The target was the bacterial UPF0102 protein AMJ80_09930.

Target sequence: MKKSTGNRGEKLACKYIKKHAMKILETNYRALRGEIDIIAQEDCRIVFIEVKTNNAGSGVPPELRVNPAKQRQIGKIAQAYLQKTGKYGIDCRFDVIGVILHDKGKHEITHIRDAFWLQGNI

Starting nanobody, numbered sequentially along the chain: QVKLQESGGGLVQPGGSLRLSCASSVPISSLNLMGWYRQAPGKQRELVAGIKYGGGTKYADSVKGRFTISRDDAKNTVFLQMNSLTTEDTAVYYCNARIITRFKEKKYWGQGTQVTVSS

A model of the two together, with the target as the first chain:
Amino acid sequence: MKKSTGNRGEKLACKYIKKHAMKILETNYRALRGEIDIIAQEDCRIVFIEVKTNNAGSGVPPELRVNPAKQRQIGKIAQAYLQKTGKYGIDCRFDVIGVILHDKGKHEITHIRDAFWLQGNI
Amino acid sequence: QVKLQESGGGLVQPGGSLRLSCASSVPISSLNLMGWYRQAPGKQRELVAGIKYGGGTKYADSVKGRFTISRDDAKNTVFLQMNSLTTEDTAVYYCNARIITRFKEKKYWGQGTQVTVSS
Repeated sequence: MKKSTGNRGEKLACKYIKKHAMKILETNYRALRGEIDIIAQEDCRIVFIEVKTNNAGSGVPPELRVNPAKQRQIGKIAQAYLQKTGKYGIDCRFDVIGVILHDKGKHEITHIRDAFWLQGNI
Repeated sequence: QVKLQESGGGLVQPGGSLRLSCASSVPISSLNLMGWYRQAPGKQRELVAGIKYGGGTKYADSVKGRFTISRDDAKNTVFLQMNSLTTEDTAVYYCNARIITRFKEKKYWGQGTQVTVSS
């Protein structure tokens, strides 16, 4: 149930990303026993995207905040990606895409650009 | 309704220091991310330094080692200590706060304070 809802949300987020002039580089990128939902490129910037989807048909918006532990995990995976792909020193950003699933196949997207930062002492 | 008020700007010689303050009308513990942006004439507004609730900080490469962001929750104030200033630091400096709620993001801006570095 949550897995099926999450897959629908990620599919919709991918369509949103393509529609808004971003190129998808990876989906469900796995490293360091974790995952980044979408890795995309916007101009010269790599964008790491966490997709938040609420239950199918609920109409209740998803939690758009990413807790500190998840932020750190995403950051480590992002660094591994940049090292593996040789993209040293490239500008990057961490976004959140919230997906609200409504009845009759309708949906709503909220895109929070630059949702959290990884530099500094946390 | 979050109101942000900057202070501490002014004219300073190269090599000098200034301390900017940003007072918040609400407890800054209720604000997810606070920071300082600057905009020089003819340029886009850029992030200078940010601090998240819980203590993490971020700095633009151009100010690392010279600028320090800090917070005082009791005074509802975020500070930017600017040392070793150069003419390239001349800009209007804006305080910013962001709240990412369950459903949306809200952004608040101060009116800005002018920093001029000139001999």

All structures and outcomes here were computed, and none was measured.

The first candidate carried R98→P in the binder's CDR3. The starting design had no reliable placement on the target, so the arginine's contacts were unknown. Given this swap, the variant was expected to fall short of the start in binding. It too lacked a dependable pose; proline may have strained the backbone, or the arginine may have been missed.

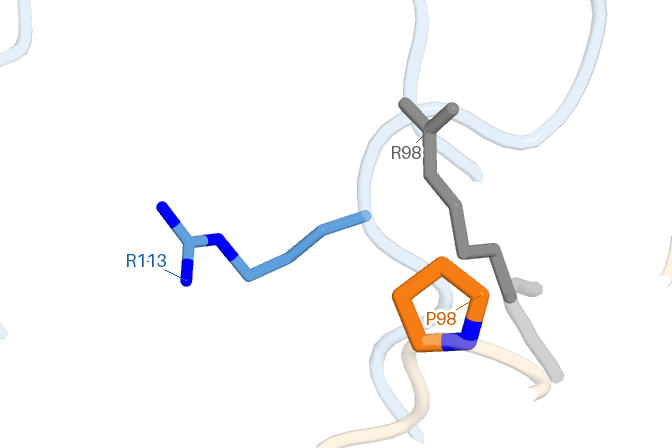
R98→P near target R113, with the old binder overlaid on the new pose, the old side chain gray, the new one orange and target residues blue. In every panel, a dashed line is a polar contact in that particular model; a bond that most other predictions lack is treated as absent in the text.

Next came G56→Q, at a CDR2 glycine with no assignable contacts. Under this swap, predicted affinity moved downward. The complex stayed uncertain, though this glycine-rich loop may have needed its flexibility.

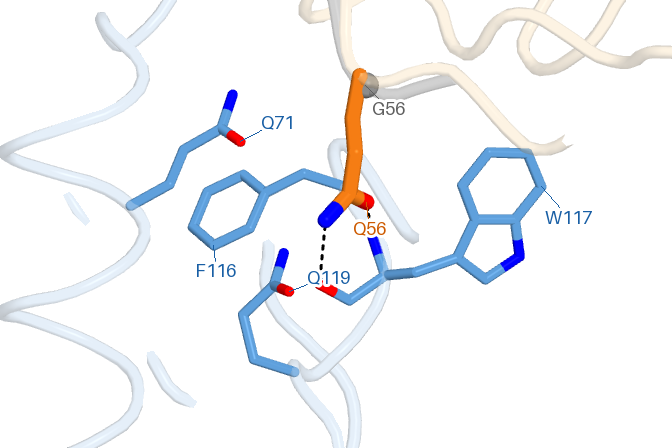
G56→Q near target Q71, F116, W117 and Q119, with the old binder overlaid on the new pose.

T101→S removed a methyl group from a CDR3 residue whose partners were also unknown. The complex was predicted to form about as readily as before. Its arrangement remained unresolved, and the methyl seemed to matter little.

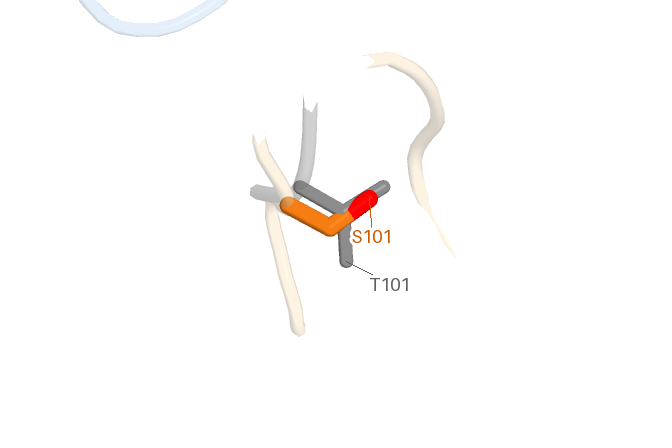
T101→S, with no target residue close enough to draw.

R98→E reversed the charge of the CDR3 arginine, still without known contacts. The model's guess was that this weakened binding. No trustworthy pose emerged, but with two quite different replacements faring worse, arginine itself probably contributed something.

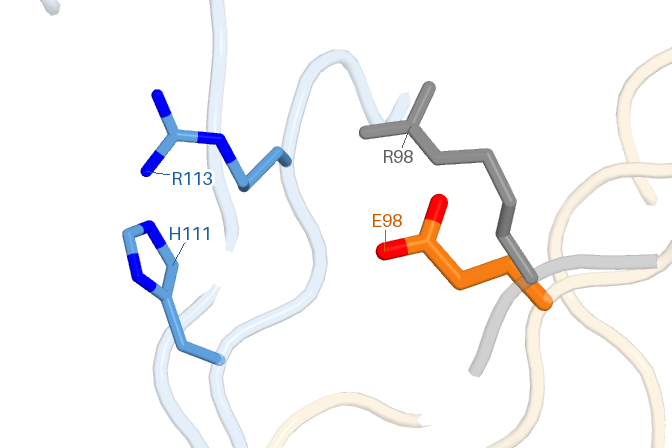
R98→E near target H111 and R113, with the old binder overlaid on the new pose.

K52→D reversed a charge in CDR2, where the lysine's contacts were likewise undefined. The predicted interaction benefited, and this candidate became the current lead. The binder now had a credible pose, with D52 just grazing target W117. So light a contact hardly explained the gain; shedding the long, positive lysine may have let the loop settle.

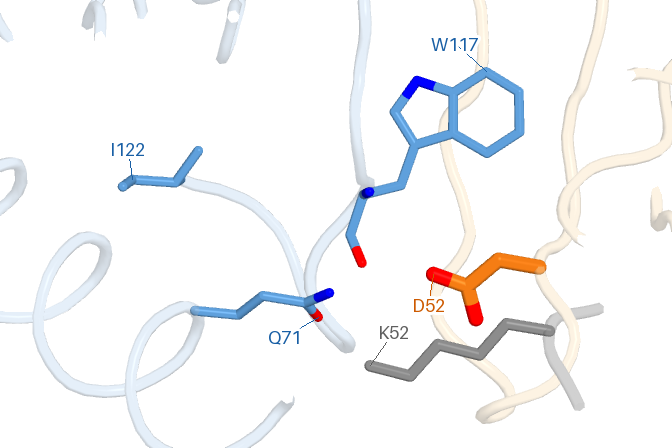
K52→D with target Q71, W117 and I122.

G54→Q changed a CDR2 glycine whose backbone hydrogen-bonded to target Q119. With glutamine there, predicted affinity roughly held, and the lead was kept. The new side chain rested against target P68 and hydrogen-bonded to target Q71, apparently an even trade for the Q119 bond.

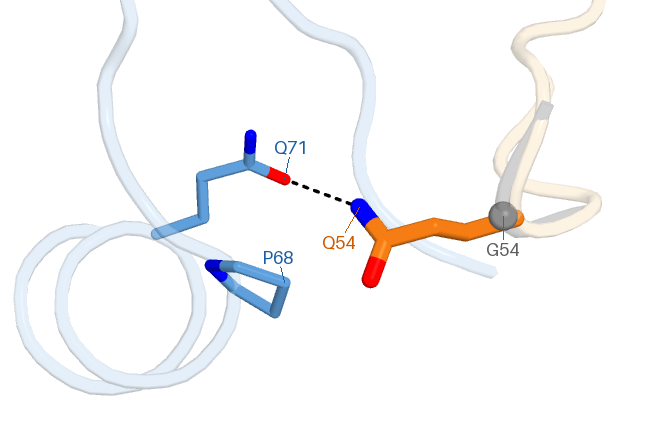
G54→Q with target P68 and Q71.

G50→L added bulk where the binder's CDR2 only brushed target W117. This variant was expected to fall far short of the current lead in binding. It could no longer be placed reliably, perhaps because leucine crowded the space the tryptophan needed.

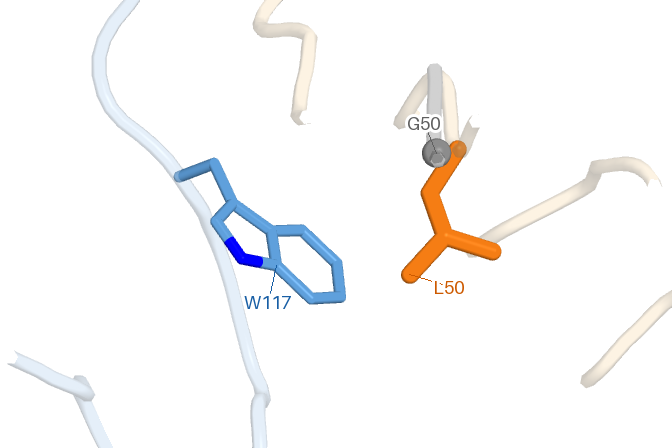
G50→L with target W117.

E105→F replaced a CDR3 glutamate that lay against target I112. Under this swap, modelled affinity moved sharply downward, and the pose became uncertain. Although the neighbor was hydrophobic, a rigid ring may have fitted poorly where a flexible, charged side chain had been.

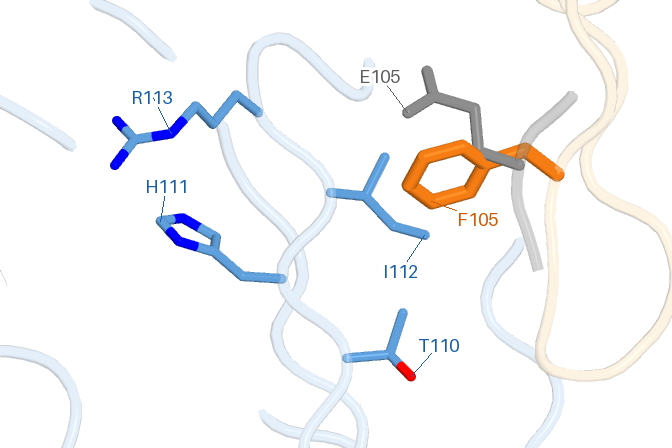
E105→F with target T110, H111, I112 and R113.

The next candidate combined L33→W/E105→V. The CDR1 leucine had leaned on target W117, and the CDR3 glutamate on target I112. The complex was predicted to form less readily. Both replacements kept those partners, but binder K58 lost its salt bridge to target D91 and its hydrogen bond to the backbone of target C92. Added bulk at 33 or lost charge at 105 could have been responsible.

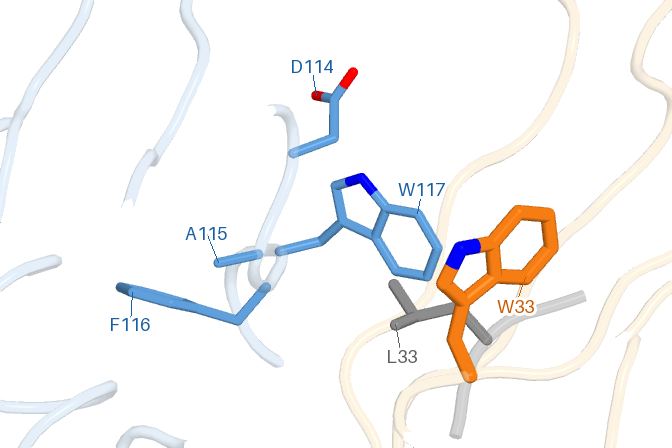
L33→W with target D114, A115, F116 and W117.

I100→V shortened a CDR3 side chain that contacted target L64, R65, I112 and A115. The model suggested that this strengthened binding, and the swap joined K52→D in the current lead. Valine kept only L64 and I112, but binder S30 gained a backbone hydrogen bond to target R65, while binder Y53 settled against R65 and hydrogen-bonded to the backbone of target V66. Binder K58 lost its links to target D91 and C92, and binder R102 its salt bridge to target E63. The smaller side chain probably let CDR1 and CDR2 approach the target's R65 loop.

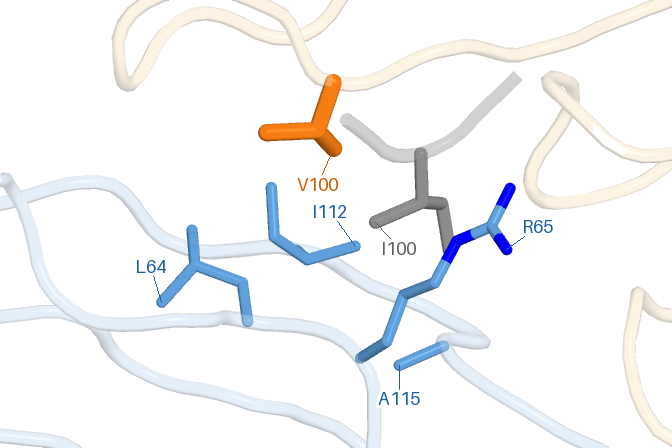
I100→V with target L64, R65, I112 and A115.

N32→W/L33→S altered two CDR1 neighbors: the asparagine only skimmed target R65, while the leucine lay against target W117. The predicted interaction benefited greatly, and both swaps were carried into the current lead. W32 nestled among target L64, R65, I112 and A115 and hydrogen-bonded to the A115 backbone, while S33 still met W117. Binder S30 lost its bond to R65, and binder V100 eased away from I112. The indole plausibly filled a largely hydrophobic patch, with serine perhaps making room, but neither swap was tested alone.

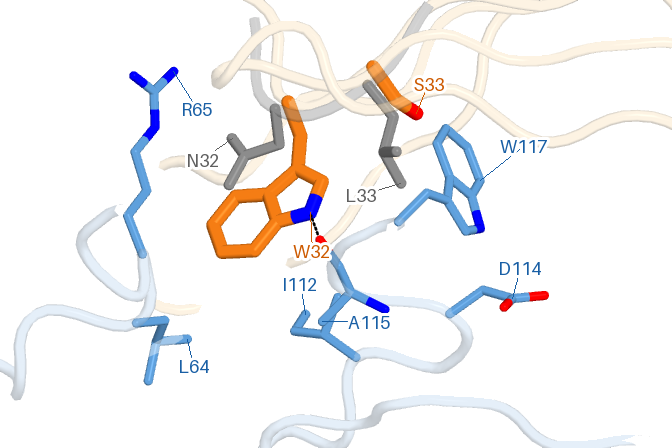
N32→W/L33→S with target L64, R65, I112, D114, A115 and W117.

S30→Y/E105→Q changed a CDR1 serine at the fringe of target R65 and the CDR3 glutamate beside target I112. With these in the binder, predicted affinity fell. Y30 still only grazed R65, while Q105 kept I112 and hydrogen-bonded to the backbone of target H111. Binder V100 regained I112, and binder R102 contacted target I100 and formed a salt bridge with target E108. Binder F103, however, lost target P61, P62 and L64, suggesting that CDR3 had shifted and given up packing worth more than its new contacts.

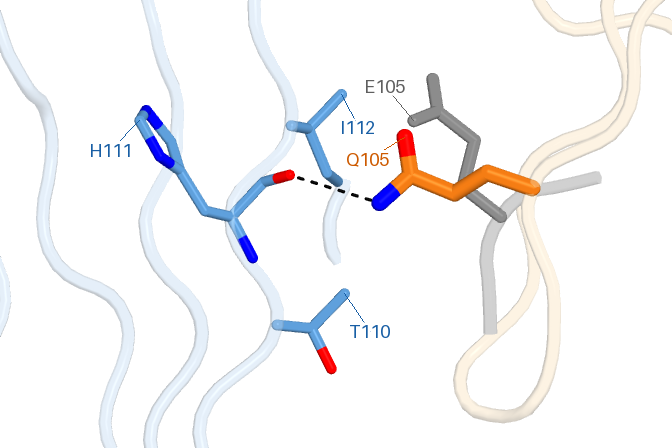
E105→Q with target T110, H111 and I112.

L31→F/G50→S involved a CDR1 leucine whose backbone hydrogen-bonded to target R65, and the CDR2 glycine lightly touching target W117. The variant was expected to fall well short of the current lead in binding, and it had no dependable pose. Together with the leucine result, this hinted that position 50 had little room for a side chain, though F31 could also have disturbed CDR1.

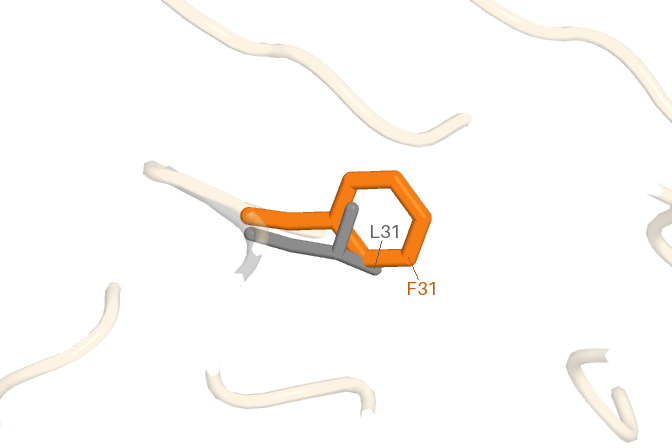
L31→F, with the variant overlaid on the earlier design's pose and no target residue close enough to draw.

T101→V/K104→R changed two CDR3 residues that had no persistent contact with the target. Predicted affinity scarcely moved, and the lead stayed. Neither replacement engaged the target steadily, which likely explained the tolerance.

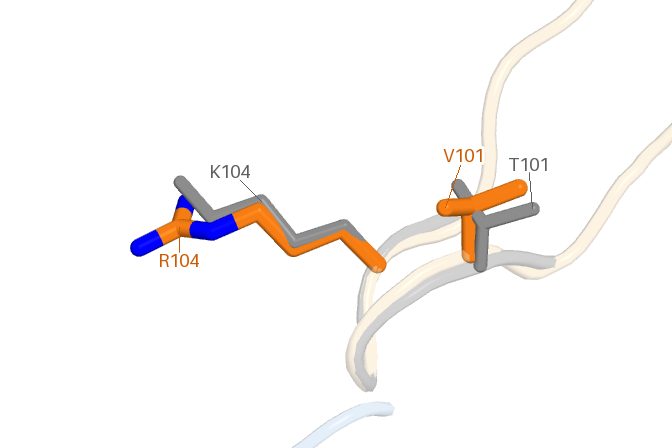
T101→V/K104→R, with no target residue close enough to draw.

K58→D/V100→D introduced two acids. The CDR2 lysine had formed a salt bridge with target D114 and lain against target W117, and the CDR3 valine had brushed target L64 and I112. The complex was predicted to form far less readily, and its geometry became unreliable. D58 may have repelled D114, and D100 would have brought charge to a hydrophobic patch; their effects could not be separated.

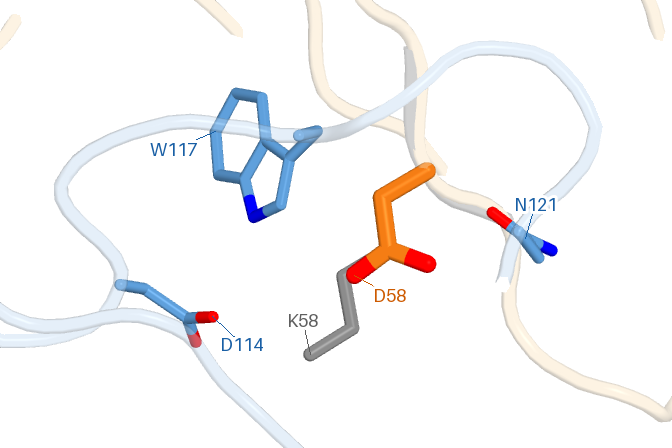
K58→D near target D114, W117 and N121, with the variant overlaid on the earlier design's pose.

L31→Y/F103→H changed the CDR1 leucine, backbone-bonded to target R65, and a CDR3 phenylalanine. That ring touched target P61, P62, L64, G98, V99, I100, E108, I109 and T110, and its backbone hydrogen-bonded to T110. The model's verdict was much weaker binding. Both backbone bonds survived, but H103 packed only against target I100. Binder E105 lost target I112, although binder V100 regained it. The smaller, more polar histidine probably filled the pocket poorly, though Y31 may have shared the blame.

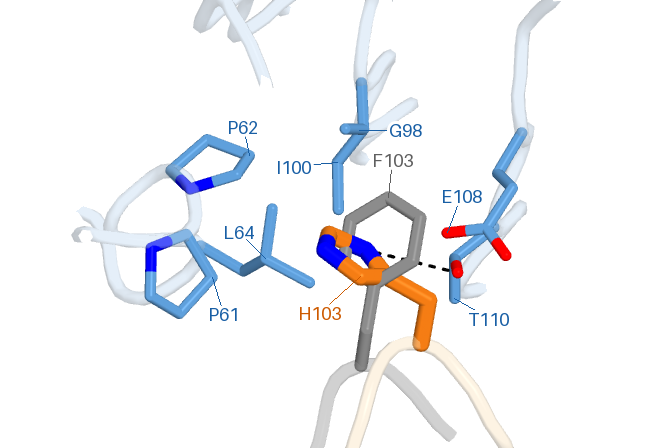
F103→H with target P61, P62, L64, G98, I100, E108 and T110.

The best design overall carried N32→W/L33→S/K52→D/I100→V. It had a confidently modelled interface and was predicted to bind far better than the start.

Final sequence: QVKLQESGGGLVQPGGSLRLSCASSVPISSLWSMGWYRQAPGKQRELVAGIDYGGGTKYADSVKGRFTISRDDAKNTVFLQMNSLTTEDTAVYYCNARIVTRFKEKKYWGQGTQVTVSS

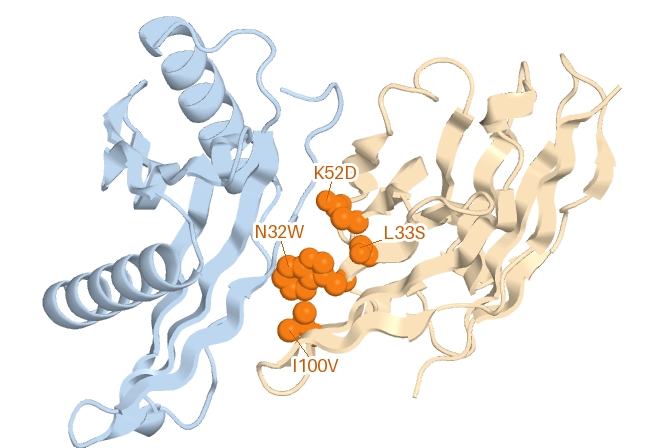
The whole final complex, with the target pale blue, the binder pale orange and the side chains that differ from the start as orange spheres.

For this target, the predictions favored two aromatic anchors: binder F103 in the pocket between the target's P61–L64 loop and its strands, and binder W32 against target L64, R65, I112 and A115, with a modest hydrophobic valine nearby at binder position 100. Around target W117 they favored small binder residues, namely S33, G50 and D52, the last also touching target F116 and hydrogen-bonding to the W117 backbone.

Polar contacts completed the modelled interface. Binder K58 paired with target D114, binder R98 hydrogen-bonded to the backbone of target R113 and D114, and binder Y53 to target Q71 and the V66 backbone. The backbones of binder S29 and L31 held target R65, and that of binder G55 held target Q119.

On the binder, the predictions favored keeping R98, G56 and E105, while positions 54, 101 and 104 tolerated the swaps tried. They argued against bulk at 50 and phenylalanine at 105 and, from paired swaps only, against aromatics at 31, acids at 58 and 100, and a more polar ring at 103.